# Fitting a minibinder to a GAF domain-containing protein

How does a small protein grip a surface where greasy side chains, backbone hydrogen-bonding groups and charges lie side by side? It must cover the nonpolar parts without leaving polar groups stranded away from water. That is the problem posed here by a GAF domain-containing protein from Actinomycetota.

Target sequence: MNQPRDAAGELSDGEERAEARDDQHDALDRLSAALVEIERFVARSGWDQPSRLFALVPTAELLAAEPALGDQLVVNTADQLSSVEQDDFHPGSDLLEGLATIGWPDTVAGAAITTERTFLPADVEDQIPDDPDKAAEFVATHPRHEEIRVVVGVMRDGTHYGVARLASKPDDLLAGDNLVPALTSALARTFHWGENEES

Starting minibinder, 75 residues: GYHNLTPEQRALLRRFIAWLRERGYEGYLEEDEEPEPPDSYDYVIAFVYNPEKGVWIEESEERVEELFRRFLAEQ

This is the structural model for those sequences.
Amino acid sequence: MNQPRDAAGELSDGEERAEARDDQHDALDRLSAALVEIERFVARSGWDQPSRLFALVPTAELLAAEPALGDQLVVNTADQLSSVEQDDFHPGSDLLEGLATIGWPDTVAGAAITTERTFLPADVEDQIPDDPDKAAEFVATHPRHEEIRVVVGVMRDGTHYGVARLASKPDDLLAGDNLVPALTSALARTFHWGENEES
Amino acid sequence: GYHNLTPEQRALLRRFIAWLRERGYEGYLEEDEEPEPPDSYDYVIAFVYNPEKGVWIEESEERVEELFRRFLAEQ
Repeated sequence: MNQPRDAAGELSDGEERAEARDDQHDALDRLSAALVEIERFVARSGWDQPSRLFALVPTAELLAAEPALGDQLVVNTADQLSSVEQDDFHPGSDLLEGLATIGWPDTVAGAAITTERTFLPADVEDQIPDDPDKAAEFVATHPRHEEIRVVVGVMRDGTHYGVARLASKPDDLLAGDNLVPALTSALARTFHWGENEES
Repeated sequence: GYHNLTPEQRALLRRFIAWLRERGYEGYLEEDEEPEPPDSYDYVIAFVYNPEKGVWIEESEERVEELFRRFLAEQ
């Protein structure tokens, strides 16, 4: 629904401008909005999904290159990000190793990745068998197992953020600026701006 | 999600999450789904990986509260 500007009392550019952050906070807001959009998009396919990788491209640049996309995209600001899924991303059993093979052209402003984890509550931990194969089956079939979807994003400028959702609490969103440090670092490396290389 | 936290409260919880990470946990700050909700749930959920069993474990709310009290005492 349109929100009127207050000009006599119109839709007020002042209210949105007063709540707008200075330029250094706008980068985090853009990234956060993109990660929430990605999580909502991925959530439509439910759970038990593989990890999925997304390029983050400024929407204005995308529209300048492909104007026909204007019917498919909602643009709220000039600096808004669009996500472009990398359908050929197929990490093996090691997500971090899979990310080590990824690089981006200069036109990509950031990247995001979704991944799912299974977990159990702490009071069940002592019941898990020591044998790895039995432990994996125990976790997978336990009636109290839960799933969390994590979406981590990084920008070329060093901005990073994360969101997550529990399957058991579909109305709640979790967030933080370094939710999964190893994943954040691995994703940042795809822009070749980190020093640490795996040997 | 930031409406119900003051900047000081949010900074404190972020320091708590950093403190948890130094101790092997992954901490998450629960926020509402929209950026401007009237109500926000301002608590931390903590997970720890058990490498022997290959599984993530969610700490109980009681344990998280105990950890938060320890964090505050160290500040």

Every structure and effect on binding below is a computed estimate, plausible but unmeasured. Each variant is compared with the template, meaning the best design so far.

## The binder's first strand

Problem: Which way does predicted affinity move with Y28L?

Solution: Downward. The binder's Tyr28 rests against the target's Ile148, Ala164, Leu174 and Leu179. With leucine, the binder cannot be placed reliably. Leucine suits nonpolar surroundings, but presumably cannot span this patch as the ring does.

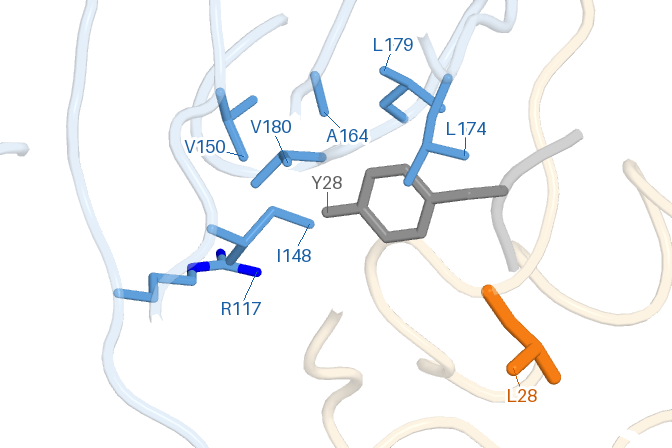
Y28L overlaid on the template's pose, with the old side chain gray, the new one orange, and target residues including Ile148, Ala164, Leu174 and Leu179 blue. Here and below, any dashes link polar atoms that lie close in one sampled model; some don't hold up in repeat predictions, and the text doesn't count them.

Problem: What does Y28S do to modelled affinity?

Solution: It reduces it. Again no dependable binding arrangement emerges. Small, polar serine probably leaves bare the hydrophobic patch that tyrosine covers.

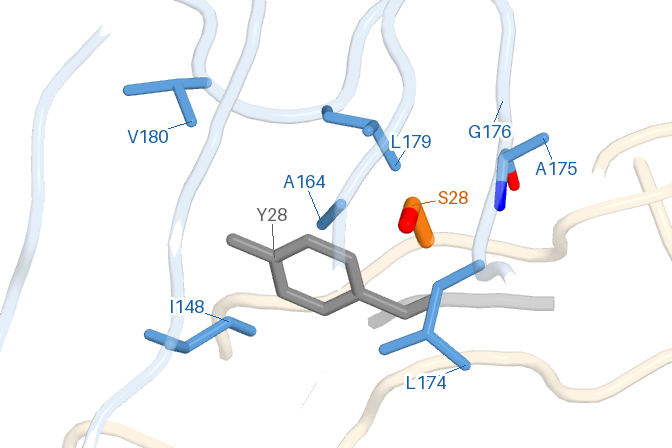
Y28S overlaid on the template's pose, beside target Ile148, Ala164, Leu174 and Leu179.

Problem: Does predicted binding rise after E26R?

Solution: No, it falls. The binder's Glu26 forms a salt bridge with target Arg117, whereas the variant's position on the target is uncertain. Reversing the charge likely turns attraction into repulsion.

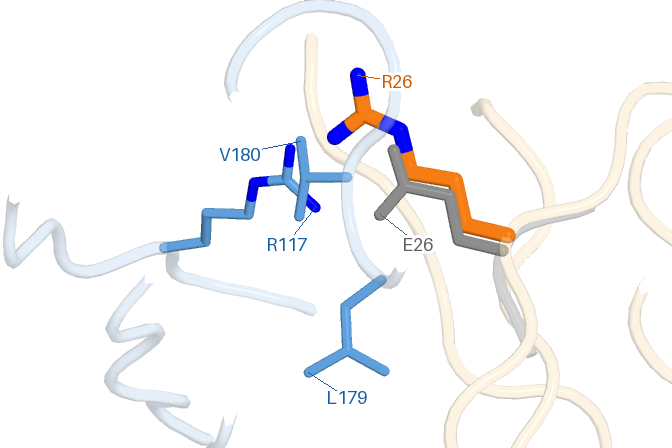
E26R overlaid on the template's pose, near target Arg117, Leu179 and Val180.

## The third strand and other contact points

Problem: Is I57L an upgrade over the template for computed binding?

Solution: Yes, a large one, and this variant becomes the template. Both side chains lie against target Leu120, Ala122 and Glu125, while the binder's nearby Val55 gains contact with target Ile128. Moving the branch one carbon farther from the backbone may let the third strand settle more snugly.

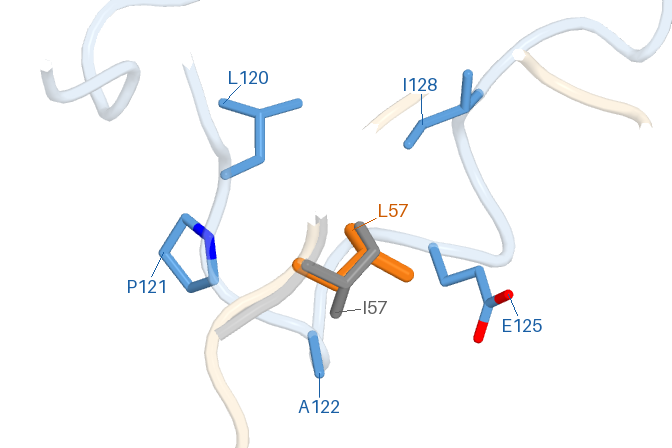
I57L beside target Leu120, Ala122, Glu125 and Ile128.

Problem: With E31I and E58M together, is the binder expected to hold on as well as before?

Solution: Yes, and better, so both substitutions carry forward. In a binder loop, Ile31 gives up glutamate's hydrogen bond to target Tyr161 but adds packing against Leu173, keeping the backbone bond to that residue and the contact with Ala175. On the third strand, Met58 still touches target Phe119 and keeps backbone bonds to Leu120 and Ala122, while removing a negative charge near target Glu146. Added nonpolar contact or reduced repulsion could help; this variant cannot separate them.

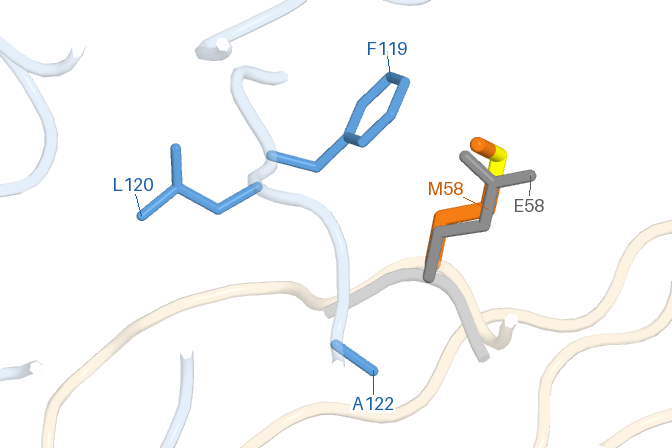
E58M beside target Phe119, Leu120 and Ala122.

Problem: Where does predicted affinity go with N50S and L57K?

Solution: Sharply downward. In the template, second-strand Asn50 hydrogen-bonds to target Glu125, and Leu57 nestles against the same region. The variant has no trustworthy placement. Serine may be too short for that bond, and lysine may bring charge into a partly nonpolar site, but neither can be blamed alone.

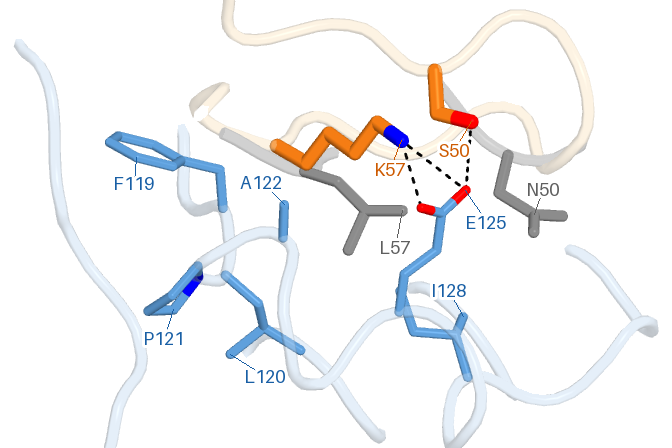
N50S and L57K near target Leu120, Ala122, Glu125 and Ile128.

## The first helix

Problem: What does R21E do to computed affinity?

Solution: It leaves it about the same, and the template keeps arginine. The binder's Arg21 only grazes target Asp177, Asn178 and Pro181, and Glu21 just brushes Asn178. Such a peripheral position apparently tolerates either charge.

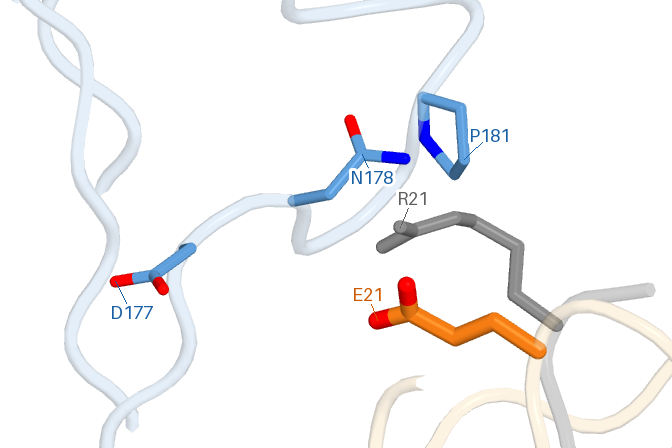
R21E near target Asp177, Asn178 and Pro181.

## The hydrophobic contacts

Problem: Does modelled binding rise after Y28V?

Solution: No, it falls steeply. Of the target patch that tyrosine covers, Val28 only skims Leu179, and the binder's Ile31 loses its packing against target Leu173. Together with leucine and serine, this suggests that the position needs a large ring's reach, beyond hydrophobicity alone.

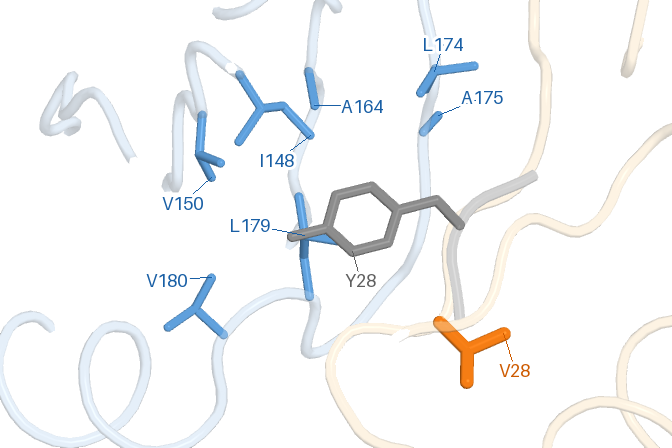
Y28V among target Ile148, Ala164, Leu174 and Leu179.

Problem: Is M58L an upgrade for predicted binding?

Solution: No, it is a downgrade. Leu58 retains methionine's contact with target Phe119 and the backbone bonds to Leu120 and Ala122, and the binder's Arg21 gains packing against target Asn178. These contacts do not explain the decline.

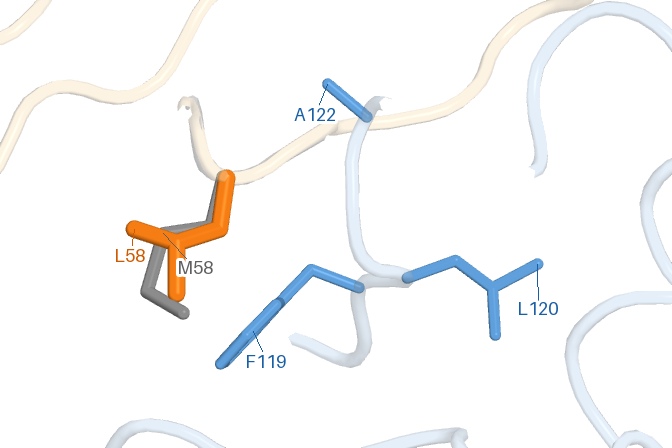
M58L beside target Phe119, Leu120 and Ala122.

Problem: Is the variant with I31H and I45L predicted to hold the target as well as the template does?

Solution: No, it holds less well. His31 keeps isoleucine's contacts with target Leu173 and Ala175 and adds Tyr161. Second-strand Leu45 meets target Leu174, as Ile45 does, and the binder's Arg21 gains contact with target Asn178 and Pro181. Added contact evidently need not mean a better fit, and which substitution is responsible remains open.

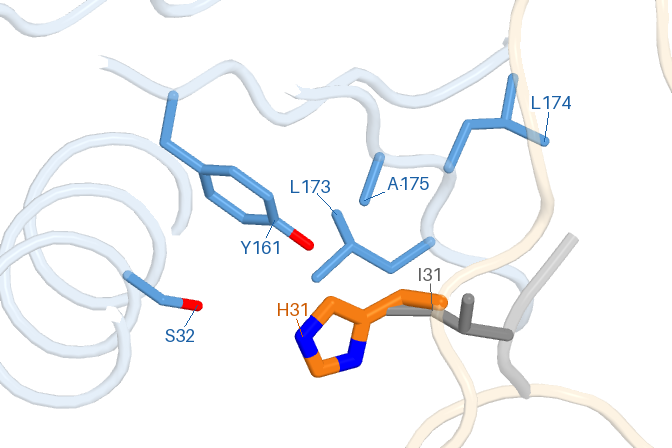
I31H near target Tyr161, Leu173 and Ala175.

Problem: In which direction does computed affinity move with L57V?

Solution: Far downward. Val57 still meets target Ala122 and Glu125 but no longer reaches Leu120. The binder's Trp56 also loses its packing against target Phe119, although Val55 picks up target Ala135. Valine and isoleucine both branch next to the backbone and both trail leucine, suggesting that shape matters as well as length.

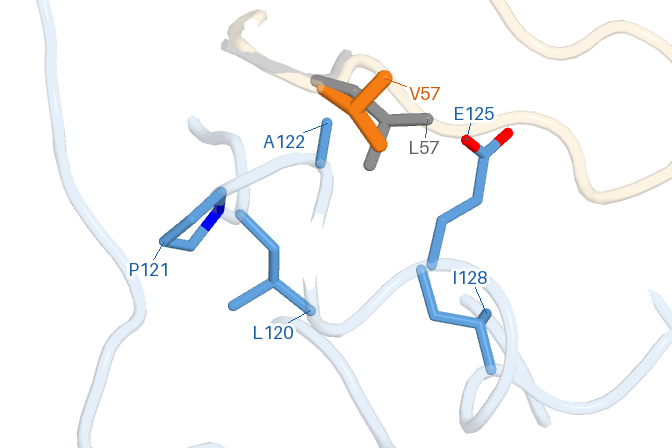
L57V beside target Leu120, Ala122 and Glu125.

## The loops and adjoining strands

Problem: What does D32G do to predicted affinity?

Solution: It reduces it. The binder's loop residue Asp32 lies against target Asp172 despite their like charges. Glycine makes no lasting contact, though the binder's Arg21 gains a hydrogen bond to the backbone of target Asn178. Lost packing or a floppier loop may outweigh the relief from repulsion.

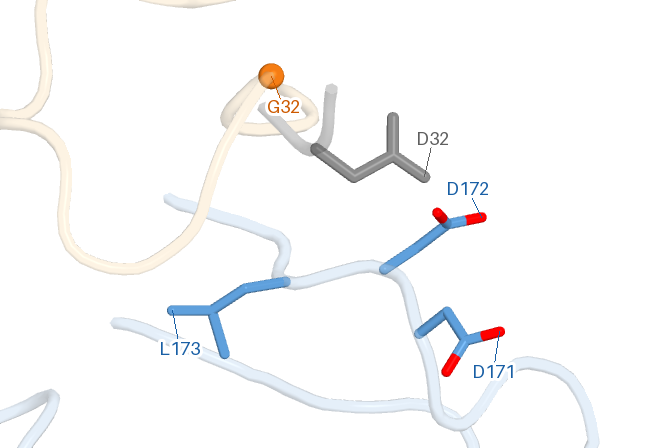
D32G near target Asp171, Asp172 and Leu173.

Problem: Does computed binding rise after S40I?

Solution: Yes, it rises, and Ile40 joins the template. Neither serine nor isoleucine at this loop position touches the target consistently, but the binder's Asp32 now packs against target Leu173. The benefit may be indirect, through the loop's shape.

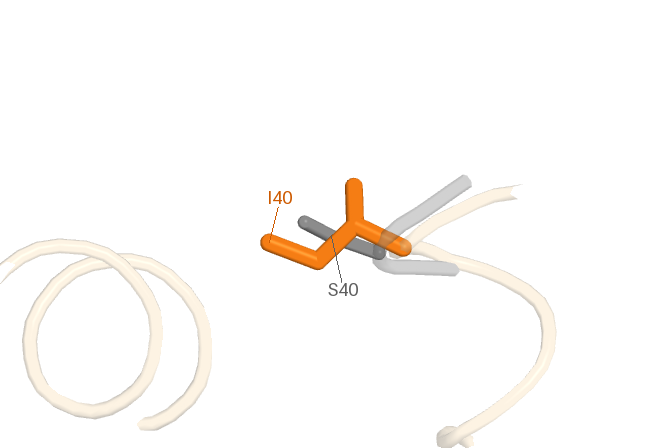
S40I, with no target residue close enough to draw.

Problem: With E26G and E33N, is the modelled grip as good as before?

Solution: No, it is much weaker. Gly26 loses glutamate's salt bridge to target Arg117 and its packing against Val180 and Pro181. Binder loop position 33 only grazes target Asp172 either way. Elsewhere, the binder's Asp32 trades packing for a backbone bond with target Leu173, and Lys53 stops packing against target Asp130. Losing Glu26 is the likelier cause, given E26R, but this pair does not isolate it.

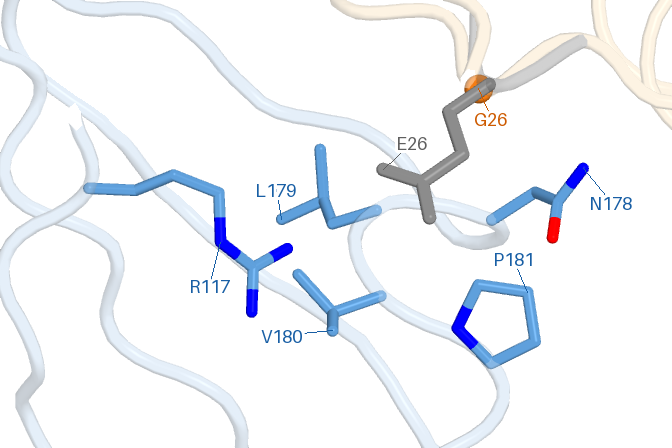
E26G near target Arg117, Val180 and Pro181.

Problem: Are F47W and E52Q together an upgrade for predicted binding?

Solution: No, they are a large downgrade. On the second strand, Trp47 keeps phenylalanine's contacts with target Phe119 and Ile148 and also reaches Leu166. Loop residue Gln52 brushes target Asp130, as glutamate does, and now Pro132, while the binder's Glu33 comes near the like charge of target Asp172. The larger ring may crowd the interface, though the two substitutions cannot be judged separately.

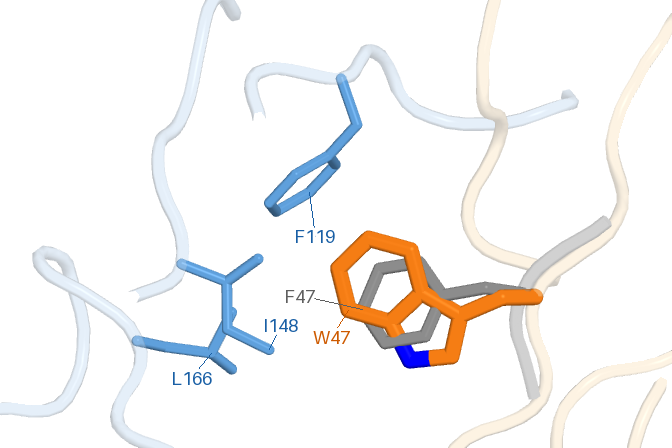
F47W beside target Phe119, Ile148 and Leu166.

## The whole interface

The best design of the series carries E31I, S40I, I57L and E58M. Its interface is modelled with confidence, and its predicted binding is far better than that of the start.

Final sequence: GYHNLTPEQRALLRRFIAWLRERGYEGYLEIDEEPEPPDIYDYVIAFVYNPEKGVWLMESEERVEELFRRFLAEQ

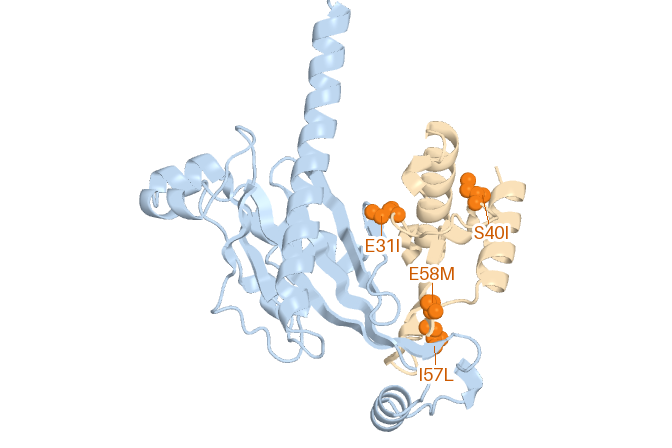
The final complex, with the target pale blue, the binder pale orange, and side chains that differ from the start as orange spheres.

What, then, does this target want? The predictions favor a binder whose backbone pairs with target Leu173 and Ala175 through positions 31 and 29, and with target Leu120 and Ala122 through positions 56 and 58. On that framework, they favor a large aromatic Tyr28 over the hydrophobic patch, an acidic Glu26 facing target Arg117, and leucine's particular shape at 57.

They also favor nonpolar Ile31 and Met58 as a pair, Asp32 over glycine, and Ile40 away from the interface. Keeping the binder's Ile45, Phe47 and Asn50 is prudent, though that evidence comes only from paired substitutions, while position 21 accepts either charge. The changes to avoid, by these predictions, are a smaller side chain at 28, a positive charge at 26, branching next to the backbone at 57, and leucine at 58.